# Nanobody substitutions against a Shewanella DUF3108 protein

The target was a DUF3108 domain-containing protein from Shewanella.

Target sequence: MISSFCAIALTAQADEYPLTPHTAEYQVNYGSIELGKARYQLPAPQGNLYQYRFDSDVSLLMLWDKRTVISTFSKEGEQLIPMRFTHNRSGTGSDYQEQSAYVLDQKLVHSRYKDERAKFPYTPDLFDPLMVQLQFRLDIMKGSNKLHYKMLKSGEIDEYDFKVVGKERMVISSGTYETVKIEVVRDNDKRQTFFWMSPELGYLPVRLTHFEKGSKQLDITLLNYQYSEPTMAQTSEQTNKQANQQTGEQAKALVDRQNQSQP

Starting nanobody, numbered sequentially rather than by an antibody scheme: QLQLQESGPGLVKPSETLSLTCTVSGGSIRALLITWSWIRQPPGKGLEWIGHIFAVGLTNYNPSLKNRVTISVDTSKNQFSLKLSSVTAADTAVYYCARHDLMDFDGESRGQGTLVTVSS

Backbone model:
Amino acid sequence: MISSFCAIALTAQADEYPLTPHTAEYQVNYGSIELGKARYQLPAPQGNLYQYRFDSDVSLLMLWDKRTVISTFSKEGEQLIPMRFTHNRSGTGSDYQEQSAYVLDQKLVHSRYKDERAKFPYTPDLFDPLMVQLQFRLDIMKGSNKLHYKMLKSGEIDEYDFKVVGKERMVISSGTYETVKIEVVRDNDKRQTFFWMSPELGYLPVRLTHFEKGSKQLDITLLNYQYSEPTMAQTSEQTNKQANQQTGEQAKALVDRQNQSQP
Amino acid sequence: QLQLQESGPGLVKPSETLSLTCTVSGGSIRALLITWSWIRQPPGKGLEWIGHIFAVGLTNYNPSLKNRVTISVDTSKNQFSLKLSSVTAADTAVYYCARHDLMDFDGESRGQGTLVTVSS
Repeated sequence: MISSFCAIALTAQADEYPLTPHTAEYQVNYGSIELGKARYQLPAPQGNLYQYRFDSDVSLLMLWDKRTVISTFSKEGEQLIPMRFTHNRSGTGSDYQEQSAYVLDQKLVHSRYKDERAKFPYTPDLFDPLMVQLQFRLDIMKGSNKLHYKMLKSGEIDEYDFKVVGKERMVISSGTYETVKIEVVRDNDKRQTFFWMSPELGYLPVRLTHFEKGSKQLDITLLNYQYSEPTMAQTSEQTNKQANQQTGEQAKALVDRQNQSQP
Repeated sequence: QLQLQESGPGLVKPSETLSLTCTVSGGSIRALLITWSWIRQPPGKGLEWIGHIFAVGLTNYNPSLKNRVTISVDTSKNQFSLKLSSVTAADTAVYYCARHDLMDFDGESRGQGTLVTVSS
């Protein structure tokens, strides 16, 4: 039994690794109104091939929105290398799709967004909007002070900057987390976006808030999470704590929404 | 693709109600997570957010205008509207309707705008 050692690791800022296989589930709210849930899944890689998946299912009254987002990528050192991206949306209003294929030996990305095709130059700092979330967690975990990313989404390449605002104890319905608070950098006060990441959980986001002119719009909180189990590393106490604490799906919905800007 | 078009009177008398309609074409107004907004630009000044509405009827208004603003949606006509009561010359502006997807924090689509003059 390693319960004492595991307890010490948890209290001593034990860090999960962002690419360790995991799932996370989030509550998606508009203000205090519950809209539905989101879920992230990162299974074990097949060789060097990772596939990160986001699903969301939200509704209010007779309106609904479901999304499936999948990123396929490989890892070279501490750098994630994009290969393929898909985003499928269904719901009230129009269904649509986005697909991107990265052809690295030709330094090109082929994009199809709502049946409109485009080609973009590939550069090593270009990501899809789902895999970039894992890259961000890797970068912040290793102490990078440059949190700048280029993303191909919605048929366009946009650039995003993030800044660390500080540390904060986050208290949400599923638990209490020591976090690092991040803000999306903007040159105006029209929109504000914050998210809180837990170093203990491999910088898994535990909450995101999005405001428009001071009015809270989205408030997304971690419900539960599970990292792949070491053979006998977890005790009943640790398993119970993890089961009660959190989900990573809210973090992904957050980063997806943060990182989906339309110029 | 999706387009937004403002319509309504270009001249409104002081103390009356400014009333504008935005018609959405090329897509449905009935979409969850989309805000349908009114924005204005007074002469020589920057853009001012008036408020927004979701298709389900939830609204948020600029606190400085809150007591005079009503935004409504008519999903059967694929339209949303602005009523601004008790107008003064300070309400003279180009008025825009706009669409914002909450899944895209910085994206916004606007109509061409319509000038509304408040004058006797």

All structures and binding outcomes were predicted by computation, and none was measured.

## H100→R

In the H100→R candidate, the binder's predicted hold on the target was unchanged. This CDR3 histidine had hydrogen-bonded to target R191. Arginine formed a salt bridge with target E212 but brought its positive charge close to R191, so attraction and repulsion may have cancelled. The starting design remained the incumbent.

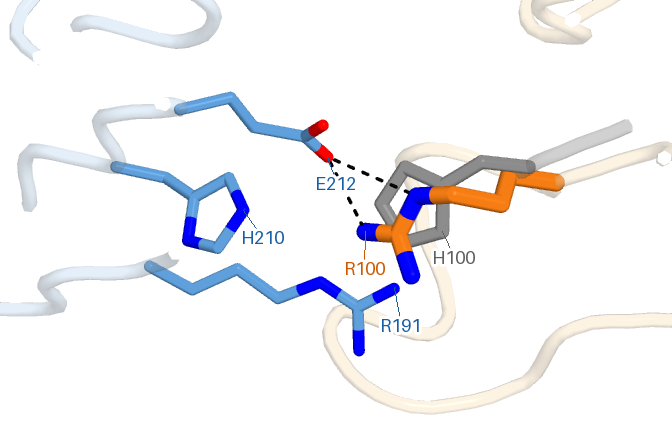
H100→R, with the old side chain gray, the new one orange, and target R191, H210 and E212 blue. In every panel, a dashed line is a polar contact in that particular model; a bond that most other predictions lack is treated as absent in the text.

## G107→R

Given G107→R, the candidate was expected to surpass the incumbent in binding. The CDR3 glycine had only grazed target Q262. Arginine hydrogen-bonded to the backbone of target K153 and S154, lay against K153 and E156, and formed a salt bridge with D158. Its long, positive side chain appeared well suited to this partly acidic patch. Binder W49 also gained a hydrogen bond to target E212, and the substitution was carried forward.

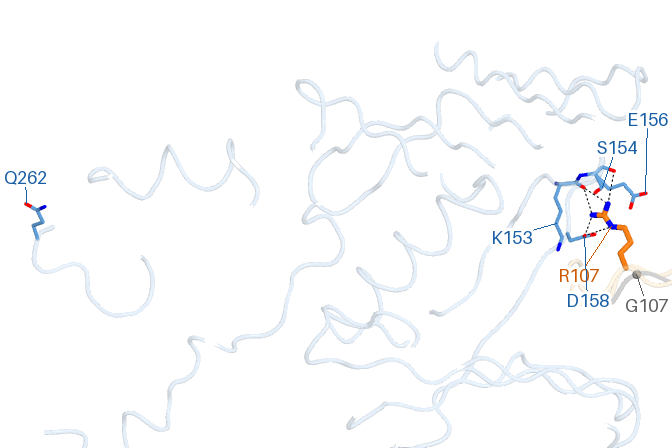
G107→R with target K153, S154, E156 and D158.

## R107→D

The models suggested that R107→D left affinity lower. Arginine's hydrogen bonds and salt bridge disappeared, and aspartate found no lasting partner, probably being too short and unfavorably charged for target E156 and D158. Binder V56 also lost contact with target L60. Arginine was retained.

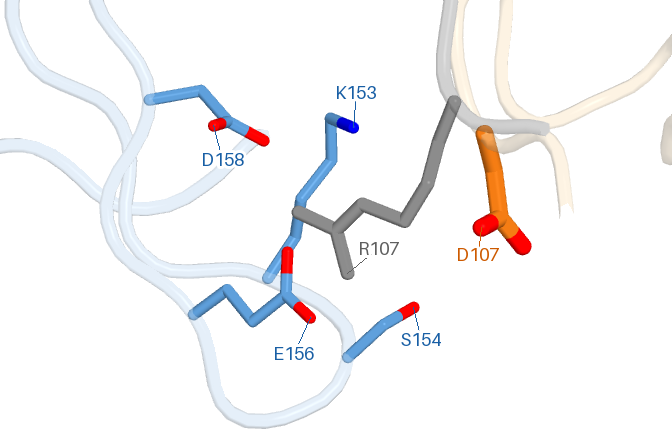
R107→D with target K153, S154, E156 and D158.

## L102→K

With L102→K swapped in, the nanobody ended up a weaker predicted binder. The CDR3 leucine had rested against target L218, whereas lysine formed a salt bridge with target E212 and a hydrogen bond to Q217. Binder H100 replaced W49 as a hydrogen-bond partner of E212, and binder R99 approached the like-charged target K114. The new polar bonds apparently did not repay the lost hydrophobic contact and added repulsion, and leucine stayed.

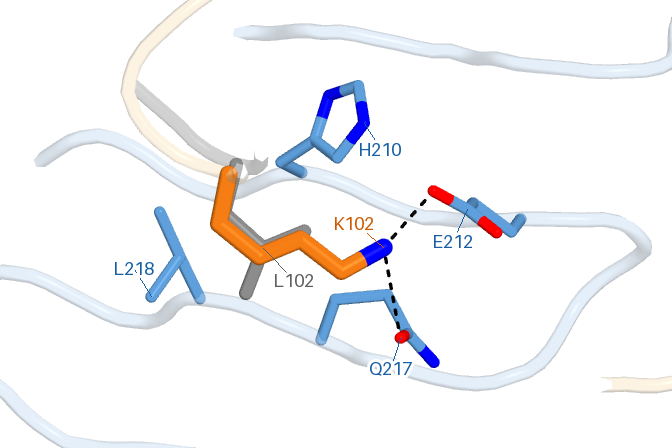
L102→K with target H210, E212, Q217 and L218.

## A31→S

In the A31→S candidate, the modelled grip on the target matched the incumbent's. This CDR1 alanine had brushed target R89 and T92, and serine likewise only skimmed L63, T92 and G93, its hydroxyl finding no firm partner. Binder W49 lost its hydrogen bond to target E212. The substitution was set aside.

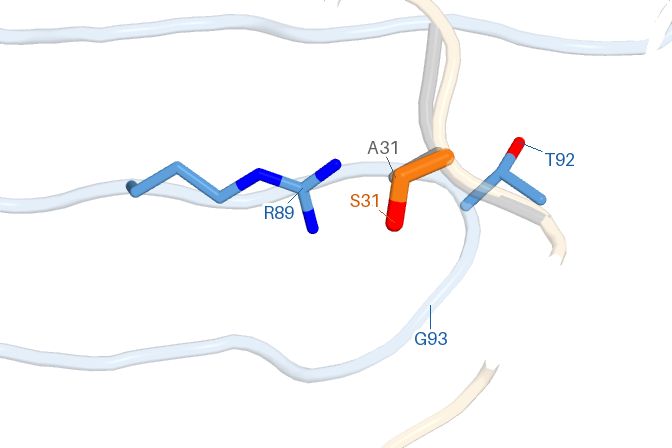
A31→S with target R89, T92 and G93.

## L33→N

Given L33→N, the candidate was expected to fall far short of the incumbent in binding. The CDR1 leucine had nestled against target V58 and D65. With asparagine, the binder could not be placed reliably on the target, leaving no new contacts to interpret. A hydrophobic anchor had plausibly been removed, and leucine was kept.

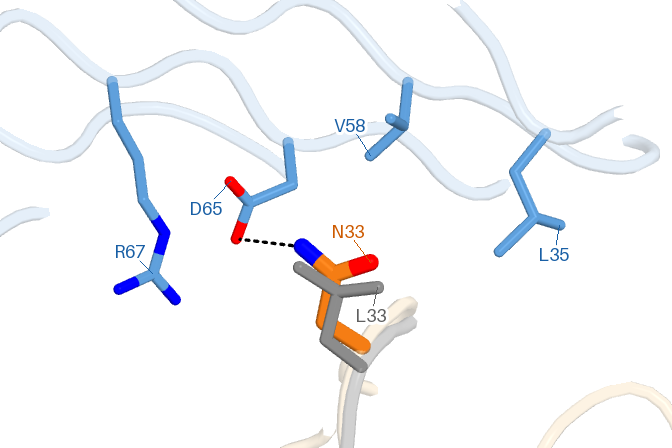
L33→N with target L35, V58, D65 and R67.

## R30→N

It seemed that R30→N left predicted affinity where it was. Asparagine gave up this CDR1 position's contact with target L63 but preserved the contact with T92 and the hydrogen bond to G93. That bond joined backbone to backbone, which may explain the tolerance for a different side chain. The incumbent stood.

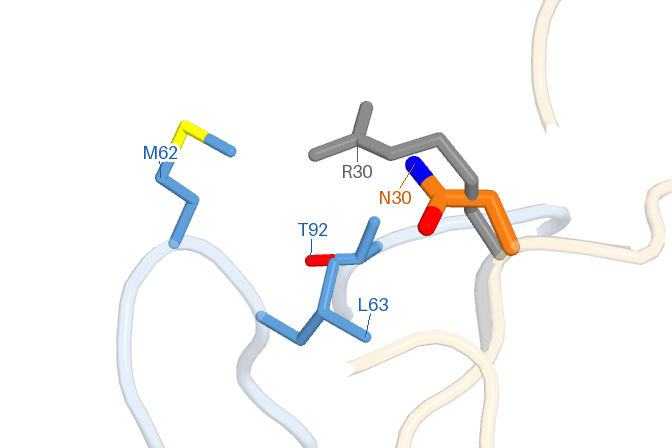
R30→N with target M62, L63 and T92.

## S28→A

With S28→A in place, the nanobody was predicted to bind much like the incumbent. The CDR1 serine had lightly touched target G93 and S94, and alanine still grazed G93. The hydroxyl seemed to contribute little, and the substitution was not adopted.

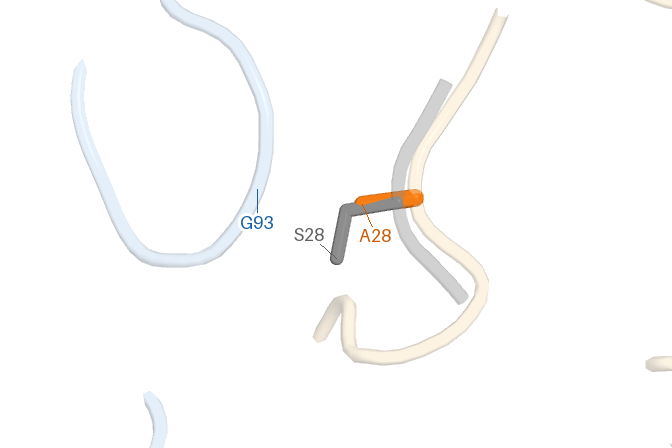
S28→A with target G93.

## L32→E

In the L32→E candidate, the computed hold on the target was about the same. The CDR1 leucine had lain against target V58, S59, L60, L63, W64 and D65, a largely hydrophobic surface ill suited to a charge. With glutamate the binder shifted, leaving the new residue only glancing contacts around target R89 and T92.

Binder R30 lost its contacts with target L63, T92 and G93, while binder L33 reached target L60 and framework L47 and W49 met target K190. These gains may have offset the losses. The incumbent was retained.

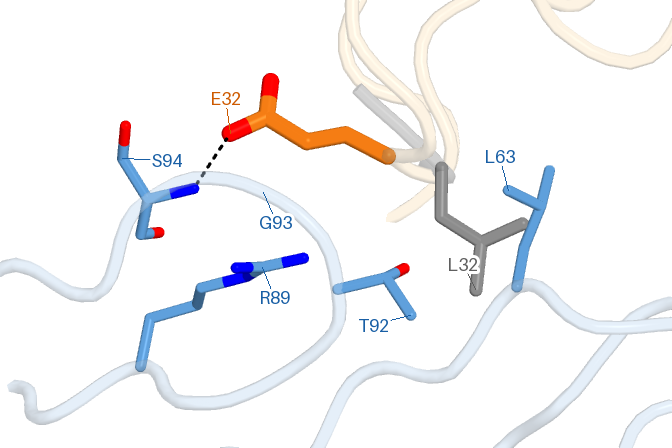
L32→E, the old binder laid onto the new pose, with target L63, R89 and T92.

## V56→F

Given V56→F, the candidate was expected to equal the incumbent in binding. The CDR2 valine had touched target L60, L61 and L63, and phenylalanine kept L60 and L63. Elsewhere, binder F105 traded target Y160 for H210, and binder W49 lost its bond to target E212. Extra hydrophobic bulk seemed to offer nothing on this leucine-rich patch, so valine stayed.

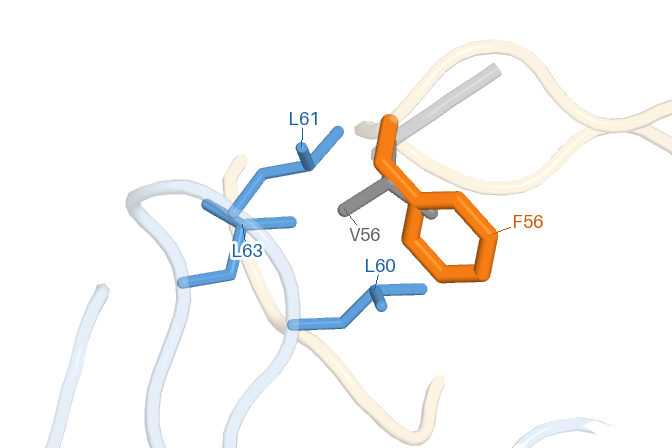
V56→F with target L60, L61 and L63.

## L32→M

L32→M appeared to leave modelled affinity unaltered. Flexible, nonpolar methionine preserved leucine's contacts and also reached target L35. Binder H52 gained a hydrogen bond to target Y30, but H52 and W49 lost theirs to target E212, and binder F105 left target Y160. The exchange was apparently even, and the incumbent stood.

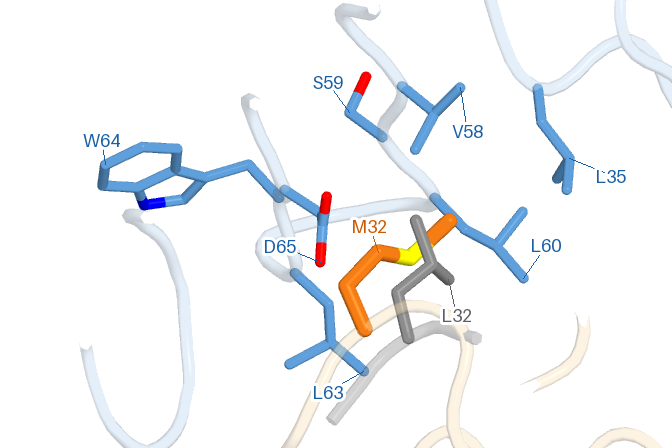
L32→M with target L35, V58, L60, L63 and W64.

## L32→H

With L32→H swapped in, predicted binding ended up level with the incumbent's. The binder shifted, and histidine left leucine's hydrophobic site to hydrogen-bond with target R89 and, through the backbone, T92. Binder R30 again lost its contacts, while binder L33, L47 and W49 gained target L60, K190 and S215, respectively. As with glutamate, repositioning seemed to accommodate a polar residue. Leucine was kept.

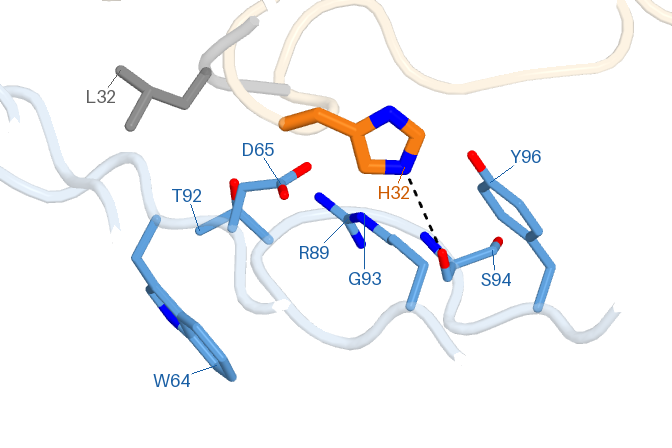
L32→H with target W64, D65, R89 and T92.

## F105→Y

In the F105→Y candidate, the predicted hold was essentially unchanged. The CDR3 phenylalanine had leaned on target Y160, F162 and V184. Tyrosine exchanged that packing for a backbone hydrogen bond with target R191, perhaps a trade of similar worth, while binder W49 lost its bond to target E212. The substitution was not carried forward.

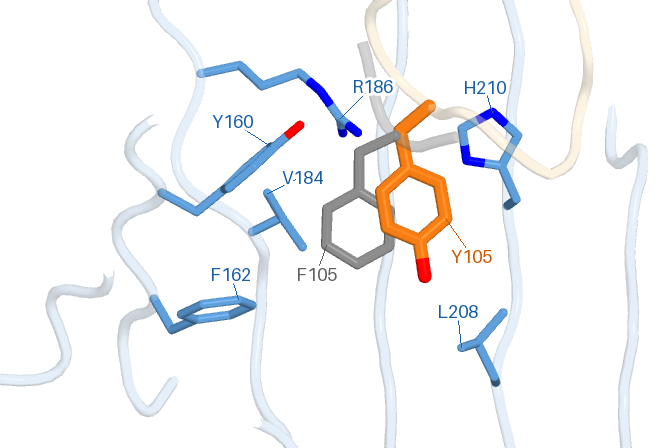
F105→Y with target Y160, F162, V184 and H210.

## A31→D

Given A31→D, the candidate was expected to bind more tightly than the incumbent. Where alanine had merely brushed target R89, aspartate formed a salt bridge with it. Because neutral serine had made no difference here, the gain probably came from complementary charge and not from polarity alone. This candidate, carrying A31→D/G107→R, became the incumbent.

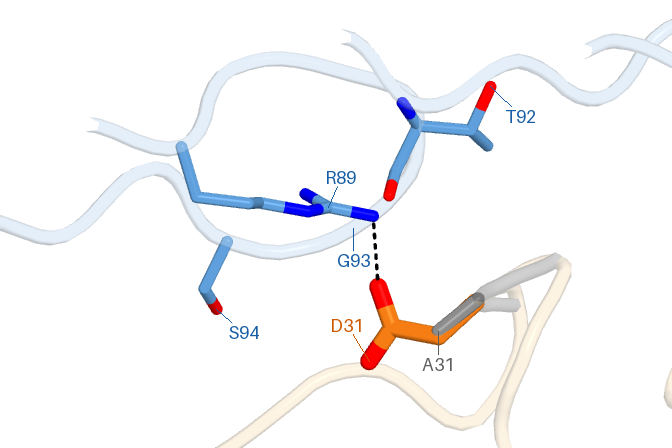
A31→D with target R89, T92, G93 and S94.

## D104→E

It seemed that D104→E left computed affinity where it was. The CDR3 aspartate had formed a salt bridge with target K153, whereas the longer glutamate hydrogen-bonded to S154. Binder L32 also gained contact with target D65. One polar interaction may have stood in for another, and aspartate stayed.

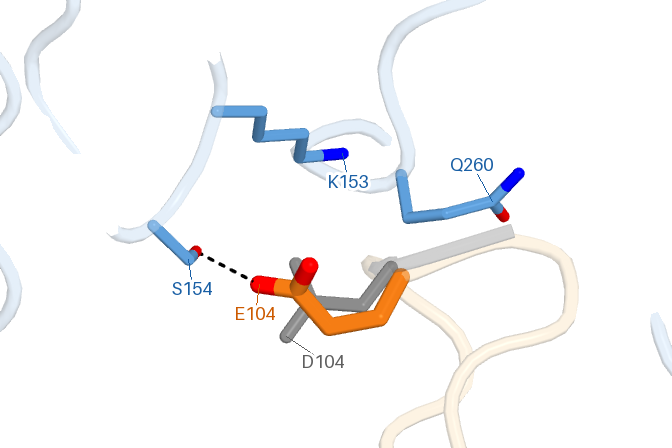
D104→E with target K153, S154 and Q260.

## R107→N

With R107→N in place, the nanobody came out a weaker binder in the predictions. Arginine had bonded to the backbone of target K153, S154 and E156 and paired with D158, but asparagine made no persistent contact. Binder D106 also lost its packing against target R186. Since a neutral residue fell short as aspartate had, arginine's reach and positive charge probably mattered, and it was retained.

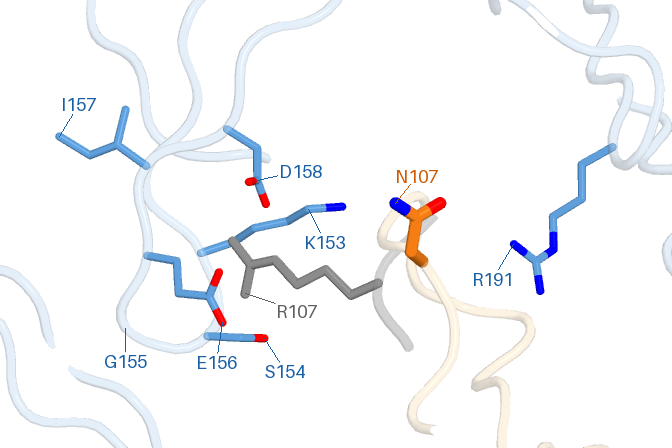
R107→N with target K153, S154, E156 and D158.

## F105→P

In the F105→P candidate, the predicted hold on the target was stronger. Phenylalanine had rested on target Y160, whereas proline sat against H210 and had a backbone hydrogen bond with R191. Binder L32 and W49 gained contacts with target D65 and K190, respectively. Against this, binder H100 lost its packing on target R191, binder R107 its bond to the target E156 backbone, and binder E108 its salt bridge with target K190.

These contacts did not clearly explain the gain, especially as the tyrosine candidate had also bonded to R191. Proline may have stiffened CDR3 in a favorable shape. The substitution was kept.

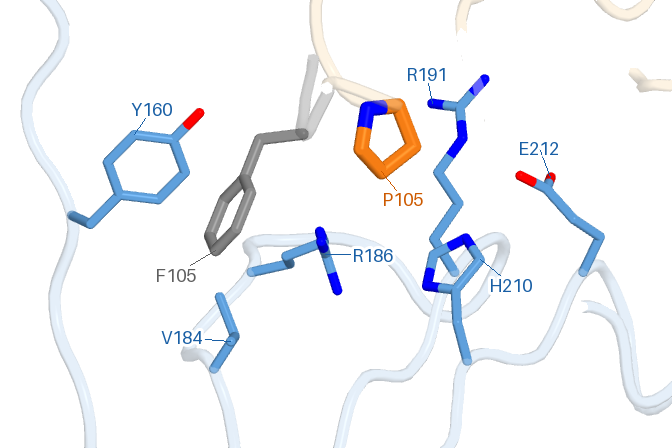
F105→P with target Y160, R191 and H210.

## A31→D/F105→P/G107→R

The best design combined these substitutions and was predicted to bind far better than the starting nanobody, with a confidently modelled interface.

Final sequence: QLQLQESGPGLVKPSETLSLTCTVSGGSIRDLLITWSWIRQPPGKGLEWIGHIFAVGLTNYNPSLKNRVTISVDTSKNQFSLKLSSVTAADTAVYYCARHDLMDPDRESRGQGTLVTVSS

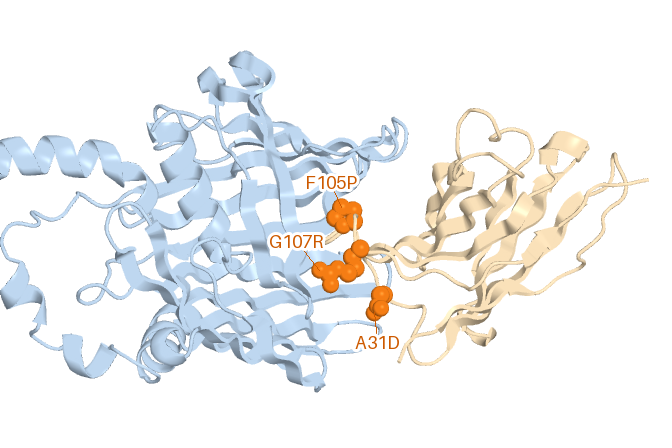
The final complex, with the target pale blue, the binder pale orange, and the side chains of A31→D/F105→P/G107→R as orange spheres.

## What the target wanted from a binder

The predictions favored hydrophobic contacts supported by well-placed charges. Leucine was preferred at binder position 33, against target V58, and at 102, against target L218. Aspartate at 31 complemented target R89, arginine at 107 reached target D158 and the nearby backbone, and proline outperformed phenylalanine at 105.

Binder positions 28, 30, 32, 56, 100 and 104 accepted the alternatives tried without benefit, although polar residues at 32 moved the binder. The predictions disfavored asparagine at 33 most strongly, along with lysine at 102 and short side chains at 107. New salt bridges accompanied predicted gains where a small residue had made little contact, but not where they displaced existing interactions.